# Shaping a nanobody against a Methylobacterium DUF6894 protein

A lone cysteine sits in a loop of the target, a DUF6894 domain-containing protein from Methylobacterium. The site around it takes in part of a strand and a helix that mixes charged and nonpolar side chains.

The target sequence is: MPRFFIDTFDSIVAIDDVGCELPDEAAVREVVRKTLADMLGAEHKGRPAAQYRAEVRDEAGRSILTASVLIVIDKAPERKAAEASEQRGS

The starting nanobody (VHH) is: EVQLVESGGGLVQPGGSLTLSCAASGFSFSKSNLAWYRQAPGKKRELVAGVIFADYKSYMDSVKGRFTISRDNAKNSVYLQMNSLRAEDTAVYYCAASGFLFRGSSYWGQGTLVTVSS

The predicted pose of the binder on its target:
Amino acid sequence: MPRFFIDTFDSIVAIDDVGCELPDEAAVREVVRKTLADMLGAEHKGRPAAQYRAEVRDEAGRSILTASVLIVIDKAPERKAAEASEQRGS
Amino acid sequence: EVQLVESGGGLVQPGGSLTLSCAASGFSFSKSNLAWYRQAPGKKRELVAGVIFADYKSYMDSVKGRFTISRDNAKNSVYLQMNSLRAEDTAVYYCAASGFLFRGSSYWGQGTLVTVSS
Repeated sequence: MPRFFIDTFDSIVAIDDVGCELPDEAAVREVVRKTLADMLGAEHKGRPAAQYRAEVRDEAGRSILTASVLIVIDKAPERKAAEASEQRGS
Repeated sequence: EVQLVESGGGLVQPGGSLTLSCAASGFSFSKSNLAWYRQAPGKKRELVAGVIFADYKSYMDSVKGRFTISRDNAKNSVYLQMNSLRAEDTAVYYCAASGFLFRGSSYWGQGTLVTVSS
């Protein structure tokens, strides 16, 4: 079975030097999803936004896919705040 | 407060078998990567086998077909079944935990000695 290495990225970089043997890309995608879900659930409390990324490398060191999850938690805008959105384009 | 405690090492004849065990505590075992490493005197420590999540496993080439890693999340334990042992397998074997929760670091047990000698 091919071996894949799943590096993860948050405020730090964790390089996978163990790897795992996975039968196909569907299995790779499943492991990546579970990895990102666990990162999201492991808590970085106090941040209004967080992004977690995974990069999958093959045995030759080539990146074969990446995946990200972004969570943003904002307070609801005041009823007038929606009118200010036009300023972003400048 | 992370603890990894290996057991099951000993003296065995070539062609024999041993099962190593590692009992873990102080961290989220089911969300961690577990691995066995070994180090022979005067040599660099090398990865023997690893397992992540739903029992996805990896092995160094020289042990494929002879060694089997397994994990039991209910017992917070990881095992290495070693069959067809050779003199070259003589080493101190270490259990290690790694992954996102350890922020790029690994935690290691104290090791258990395996001696393969005729």

All structures and binding changes here come from computation, not experiment. Each mutant carries substitutions in the nanobody and is compared with the current lead, the best design up to that point. Numbering runs sequentially along each chain, without an antibody scheme.

1. What does A54L do in CDR2, when the starting nanobody has no reliable placement on the target? Predicted affinity increases, and this mutant becomes the current lead. Leu54 rests against Val31 and Lys34 on the target's helix, probably covering nonpolar surface that alanine is too short to reach.

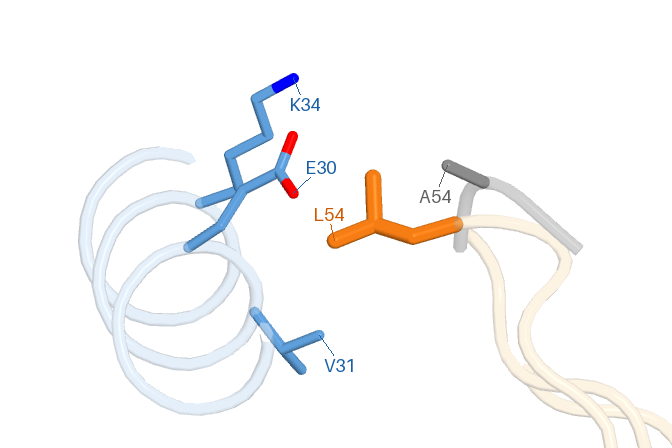
A54L beside target Glu30, Val31 and Lys34, with the old side chain gray, the new one orange and target residues blue. Throughout, dashed lines are the polar contacts of just the one model drawn; the discussion ignores those that don't recur across predictions.

2. How does K31S+L34M+F53E+S58T fare? In CDR1, Lys31 grazes target Asp38 and Leu34 has no lasting contact. In CDR2, Phe53 lies against target Lys34 and Thr35, while Ser58 meets Arg3, Cys20 and Glu21 and hydrogen-bonds to the backbone of Val18 and Gly19. Predicted affinity increases greatly, and all four substitutions are kept. Glu53 forms a salt bridge with target Lys34, Thr58 retains the backbone bonds and leans on Val18, and neither CDR1 position engages. The nanobody also shifts, bringing its Asp61 to target Arg3 and its Leu101 to Ile6 and Thr35. Charge pairing plausibly helps, though no single substitution can take the credit.

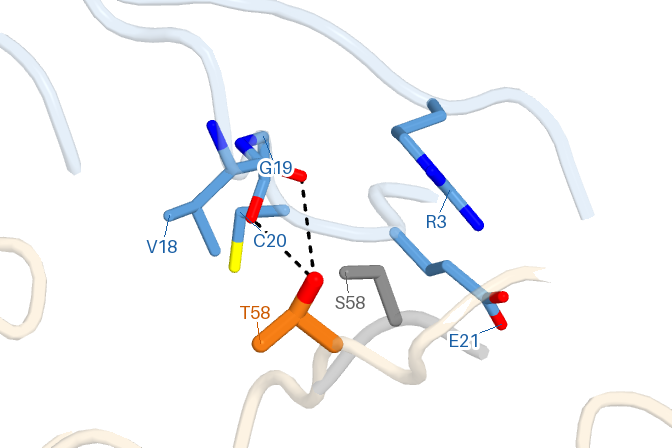
S58T with target Arg3 and the stretch from Val18 to Glu21.

3. Does G99R+G104N+S105P matter, at three CDR3 positions with no stable hold on the target? Predicted affinity increases, making this the current lead. Arg99 only brushes target Asp38 and Ala42, and the other two remain unengaged. Elsewhere, binder Ile52, Phe100 and Phe102 gain contact with target Cys20, Ala42 and Val18, respectively. Replacing glycines and adding proline may stiffen the loop in a useful shape.

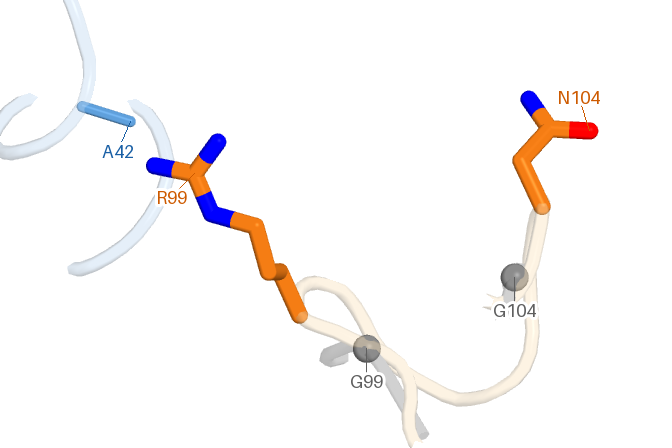
G99R and G104N, shown with target Ala42.

4. What happens with E53I, where the glutamate pairs with target Lys34 but also sits near the negative Asp38? Predicted affinity decreases, so Glu53 stays. Isoleucine touches target Lys34 without pairing with its charge, and binder Leu54 loses contact with that lysine. The salt bridge seems to outweigh the nearby repulsion.

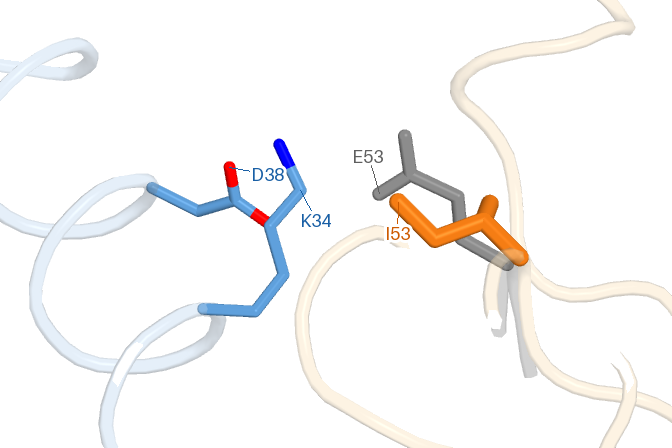
E53I near target Lys34 and Asp38.

5. What about E53L+L101Y+F102I, which changes the partners of target Lys34, Ile6 and Val18, respectively? The decrease in predicted affinity is large, and the mutant is set aside. It cannot be placed dependably on the target, so there are no new contacts to explain the loss.

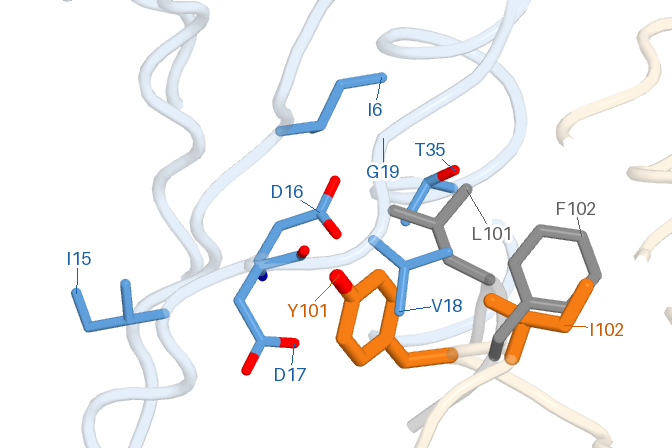
L101Y and F102I laid onto the earlier design's pose, near target Ile6, Val18 and Thr35.

6. How does F102Y play out, adding a hydroxyl to the ring that rests on target Val18? Predicted affinity decreases, and Phe102 is retained. Tyrosine still reaches that valine, but CDR2's backbone bonding rearranges: binder Lys57 lets go of target Glu21, and binder Thr58 trades target Gly19 for Glu21. The hydroxyl may disturb the fit along this loop.

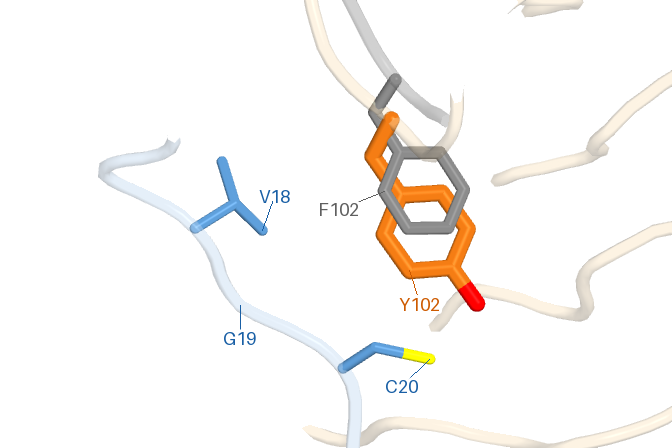
F102Y beside target Val18, Gly19 and Cys20.

7. What comes of I52M+E53Y+F100R+R103V? Binder Ile52 touches target Cys20 and Val31, Glu53 pairs with Lys34, and Phe100 covers Asp38, Met39 and Ala42. Binder Arg103 hydrogen-bonds to target Thr8, pairs with Asp10 and lies on Ala14. Predicted affinity decreases, leaving the current lead in place. Met52 keeps the same partners, Tyr53 leans on target Lys34, and Val103 meets Asp16. Arg100 takes over the bonds to target Thr8 and Asp10 while touching Met39, which apparently cannot offset the reduced helix coverage and the lost Lys34 salt bridge.

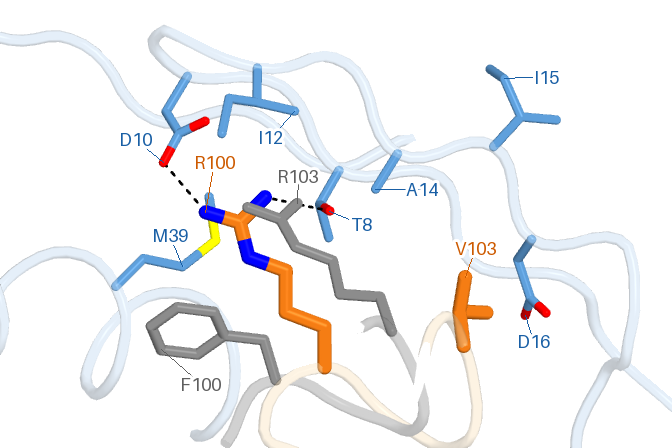
F100R and R103V among target Thr8, Asp10, Ala14, Asp16 and Met39.

8. What is the effect of L101G, which removes the CDR3 side chain touching target Ile6? Predicted affinity decreases sharply, so leucine stays. Glycine makes no lasting contact, binder Phe100 leaves target Ala42, and binder Arg103 gives up Thr8 and Ala14 while gaining a salt bridge to Asp17. In this setting, leucine probably helps position its neighbors.

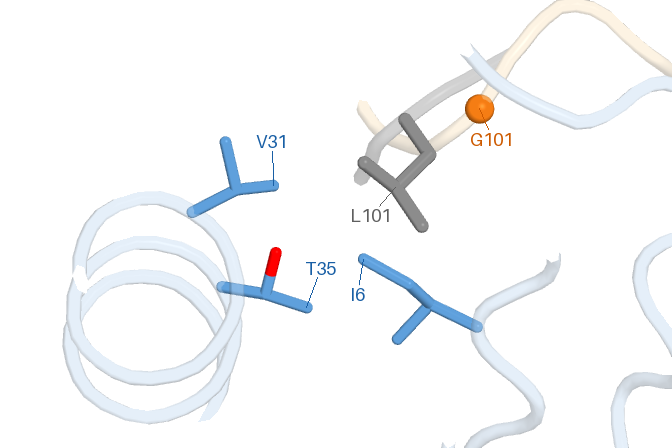
L101G with target Ile6, Val31 and Thr35.

9. And I52L+L101G+F102Y, where Ile52 meets target Cys20 and Val31, Leu101 meets Ile6, and Phe102 meets Val18? Predicted affinity is about unchanged, and the current lead stands. Leu52 keeps isoleucine's partners, Gly101 is unengaged, and Tyr102 reaches target Cys20 as well as Val18. Two of these substitutions are harmful alone, so their effects evidently depend on context. The contacts do not clearly explain the compensation.

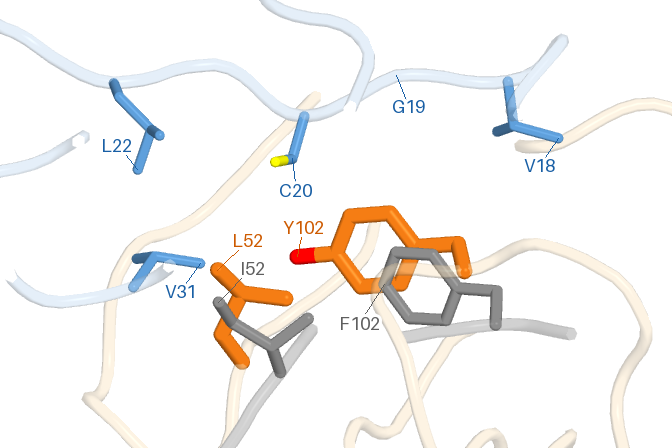
I52L and F102Y around target Val18, Cys20 and Val31.

10. Where does Y56S+K57Y+F100R+L101H take the design? Binder Tyr56 nestles among target Leu22, Pro23, Ala27 and Val31 and hydrogen-bonds to Glu30, while Lys57 bonds backbone to backbone with Glu21. Binder Phe100 and Leu101 touch the target's helix and Ile6. Predicted affinity decreases steeply, and nothing is kept. No convincing bound arrangement emerges, perhaps because both binder loops lose nonpolar contacts at once.

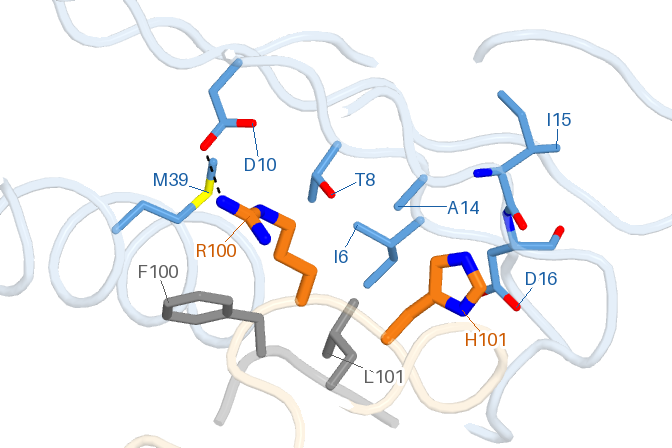
F100R and L101H with target Ile6, Thr8, Asp10 and Met39.

11. Does Y59N make a difference, at a CDR2 residue whose backbone hydrogen-bonds to target Arg3? Predicted affinity holds roughly steady, and the current lead keeps tyrosine. Asparagine makes the same bond, probably because a main-chain interaction asks little of the side chain.

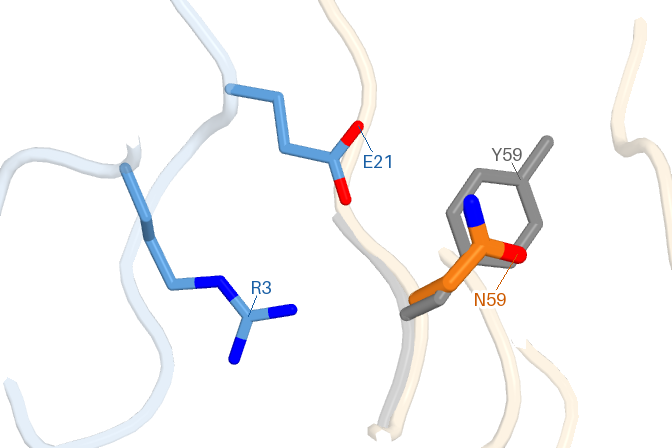
Y59N near target Arg3 and Glu21.

12. What follows from E53I+K57T+F102Y+R103S, at residues that engage target Lys34, Glu21, Val18 and the Thr8 and Asp10 patch, respectively? A large decrease in predicted affinity rules it out. Ile53 lies against target Val31 and Lys34, and Tyr102 against Val18 and Cys20, but Thr57 and Ser103 merely skim the surface. Salt bridges to target Lys34, Asp10 and Arg3 disappear, a likely contributor.

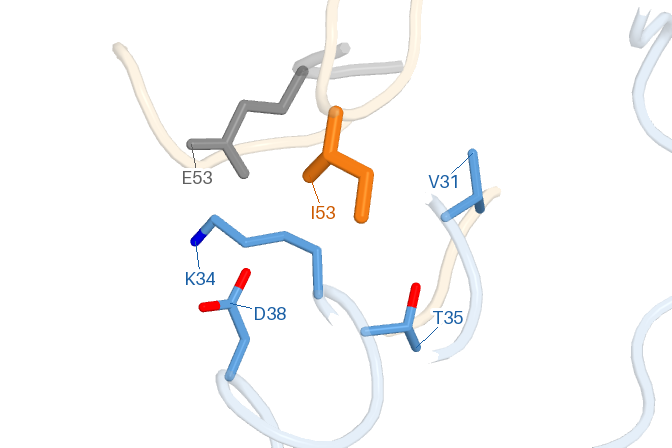
E53I with target Val31, Lys34, Thr35 and Asp38.

13. How does L54V+Y59F+R99S+R103G compare? Binder Leu54 sits against target Glu30, Val31 and Lys34, Tyr59 bonds to Arg3, Arg99 grazes the helix, and Arg103 holds Thr8 and Asp10. Predicted affinity decreases greatly, and the mutant is dropped. Its placement is uncertain, so blaming the shorter side chain at 54 or the missing arginine at 103 is only a guess.

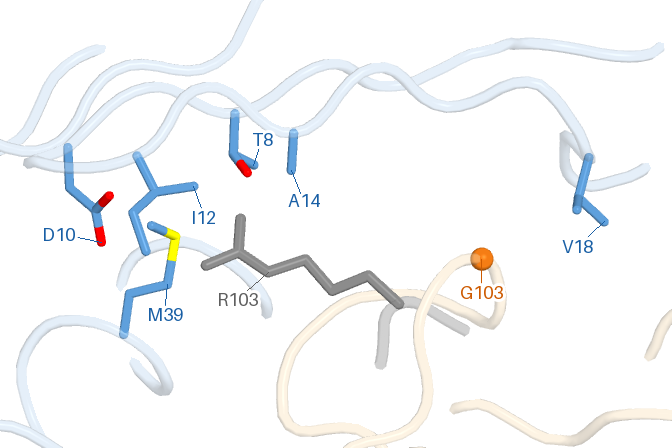
R103G with target Thr8, Asp10 and Ala14.

14. What does L54Y+Y59H+F102Q bring, at positions touching the target's helix, Arg3 and Val18, respectively? Predicted affinity decreases substantially, so the current lead remains. The modelling settles on no trustworthy complex. Extra bulk at 54 and polarity at 102 are plausible causes that cannot be separated here.

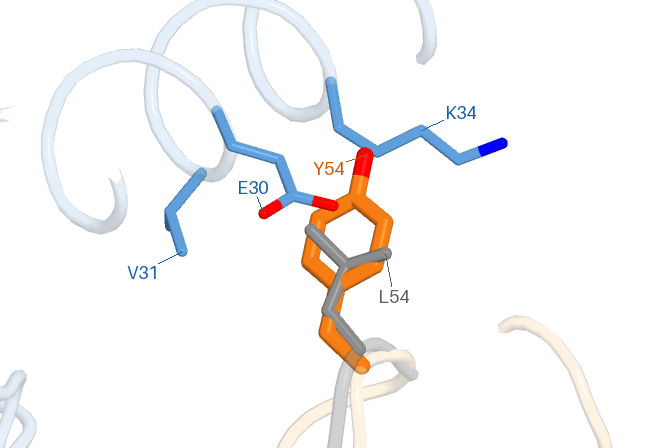
L54Y beside target Glu30, Val31 and Lys34.

15. What if F102H puts a different ring where phenylalanine meets target Val18? The result is a large decrease in predicted affinity, and Phe102 stays. Histidine contacts target Thr8 instead, and binder Arg103 loses its hydrogen bond to that threonine. A smaller, more polar ring probably suits the valine poorly and unsettles its own neighbor.

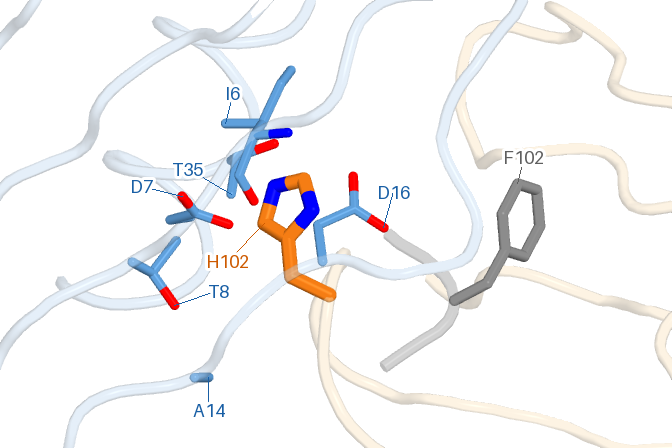
F102H, with the old binder laid onto the new pose, near target Ile6, Thr8 and Ala14.

16. How does S28T+E53F+L54A+R103S turn out? Ser28 in CDR1 has no regular partner, Glu53 and Leu54 share target Lys34, and Arg103 holds target Thr8 and Asp10. Predicted affinity decreases, and the substitutions are discarded. Thr28 remains unengaged, Phe53 covers target Val31 and Lys34, Ala54 hardly reaches Glu30, and Ser103 hydrogen-bonds to Asp16. Binder Tyr56 also loses target Glu30 and Val31. The new contacts seem insufficient to replace the lost salt bridges and packing.

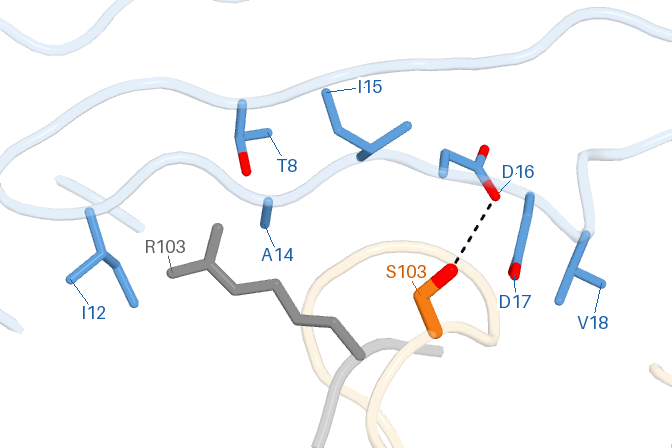
R103S among target Thr8, Ala14 and Asp16.

17. What does L101N do, placing a similarly sized polar group where leucine touches target Ile6? Predicted affinity decreases sharply, and leucine is retained. Asparagine finds no stable partner, binder Arg103 releases target Thr8, and binder Thr58 loses its bond to Gly19. As with L101G alone, the surrounding interface appears to rely on this nonpolar contact.

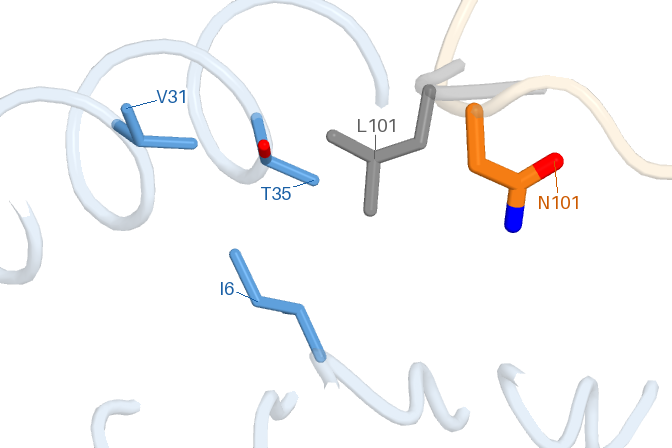
L101N with target Ile6, Val31 and Thr35.

18. What results from I52R+Y56L+T58I+R99G? Binder Ile52 and Tyr56 span the target's cysteine loop and helix, Thr58 bonds to that loop's backbone, and Arg99 brushes the helix. Predicted affinity decreases greatly, and the mutant is not adopted. No dependable binding geometry is found. A charge facing nonpolar surface and the loss of hydroxyls at 56 and 58 could all contribute.

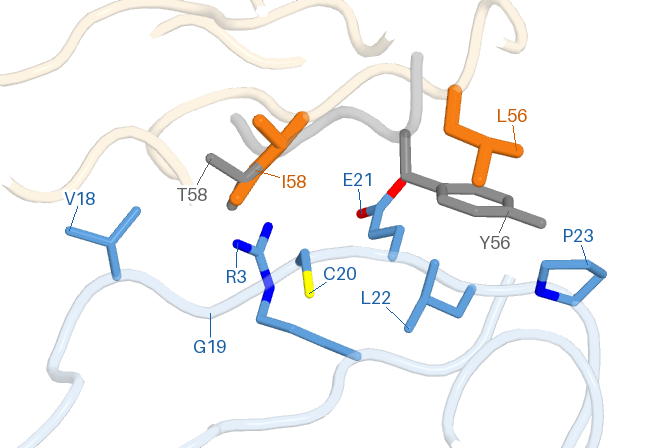
Y56L and T58I with target Arg3 and the stretch from Val18 to Pro23.

The best design overall is mutant 3, which carries K31S+L34M+F53E+A54L+S58T+G99R+G104N+S105P. Its predicted affinity is far above the starting nanobody's, though its interface is modelled with only moderate confidence.

Its sequence is: EVQLVESGGGLVQPGGSLTLSCAASGFSFSSSNMAWYRQAPGKKRELVAGVIELDYKTYMDSVKGRFTISRDNAKNSVYLQMNSLRAEDTAVYYCAASRFLFRNPSYWGQGTLVTVSS

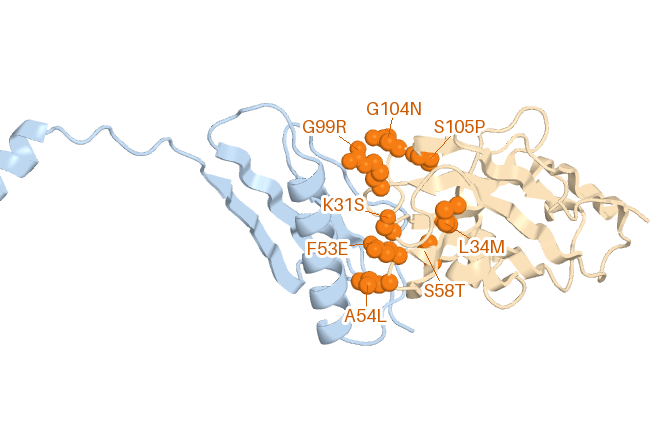
The final complex, with the target pale blue, the binder pale orange and side chains that differ from the start as orange spheres.

What does this target want from a binder? In CDR2, the predictions favor nonpolar bulk around target Val31, supplied by Ile52, Leu54 and Tyr56, and a negative charge at 53 facing target Lys34. Single substitutions support Glu53 and Leu54, while the case for the others rests on contacts and combined changes. Binder residues 57 to 59 add hydrogen bonds involving backbone atoms, and 59 tolerates asparagine. Framework Asp61 and Lys64 pair with target Arg3 and Glu21.

In CDR3, the predictions favor Phe100 on the target's helix, Leu101 on its Ile6, Phe102 on its Val18, and Arg103 reaching its Thr8 and Asp10, possibly helped by a stiffer loop. They disfavor trading the salt bridges for nonpolar contact, or making 101 or 102 smaller or more polar in isolation. Combinations can behave differently, as mutant 9 shows, so each needs its own prediction.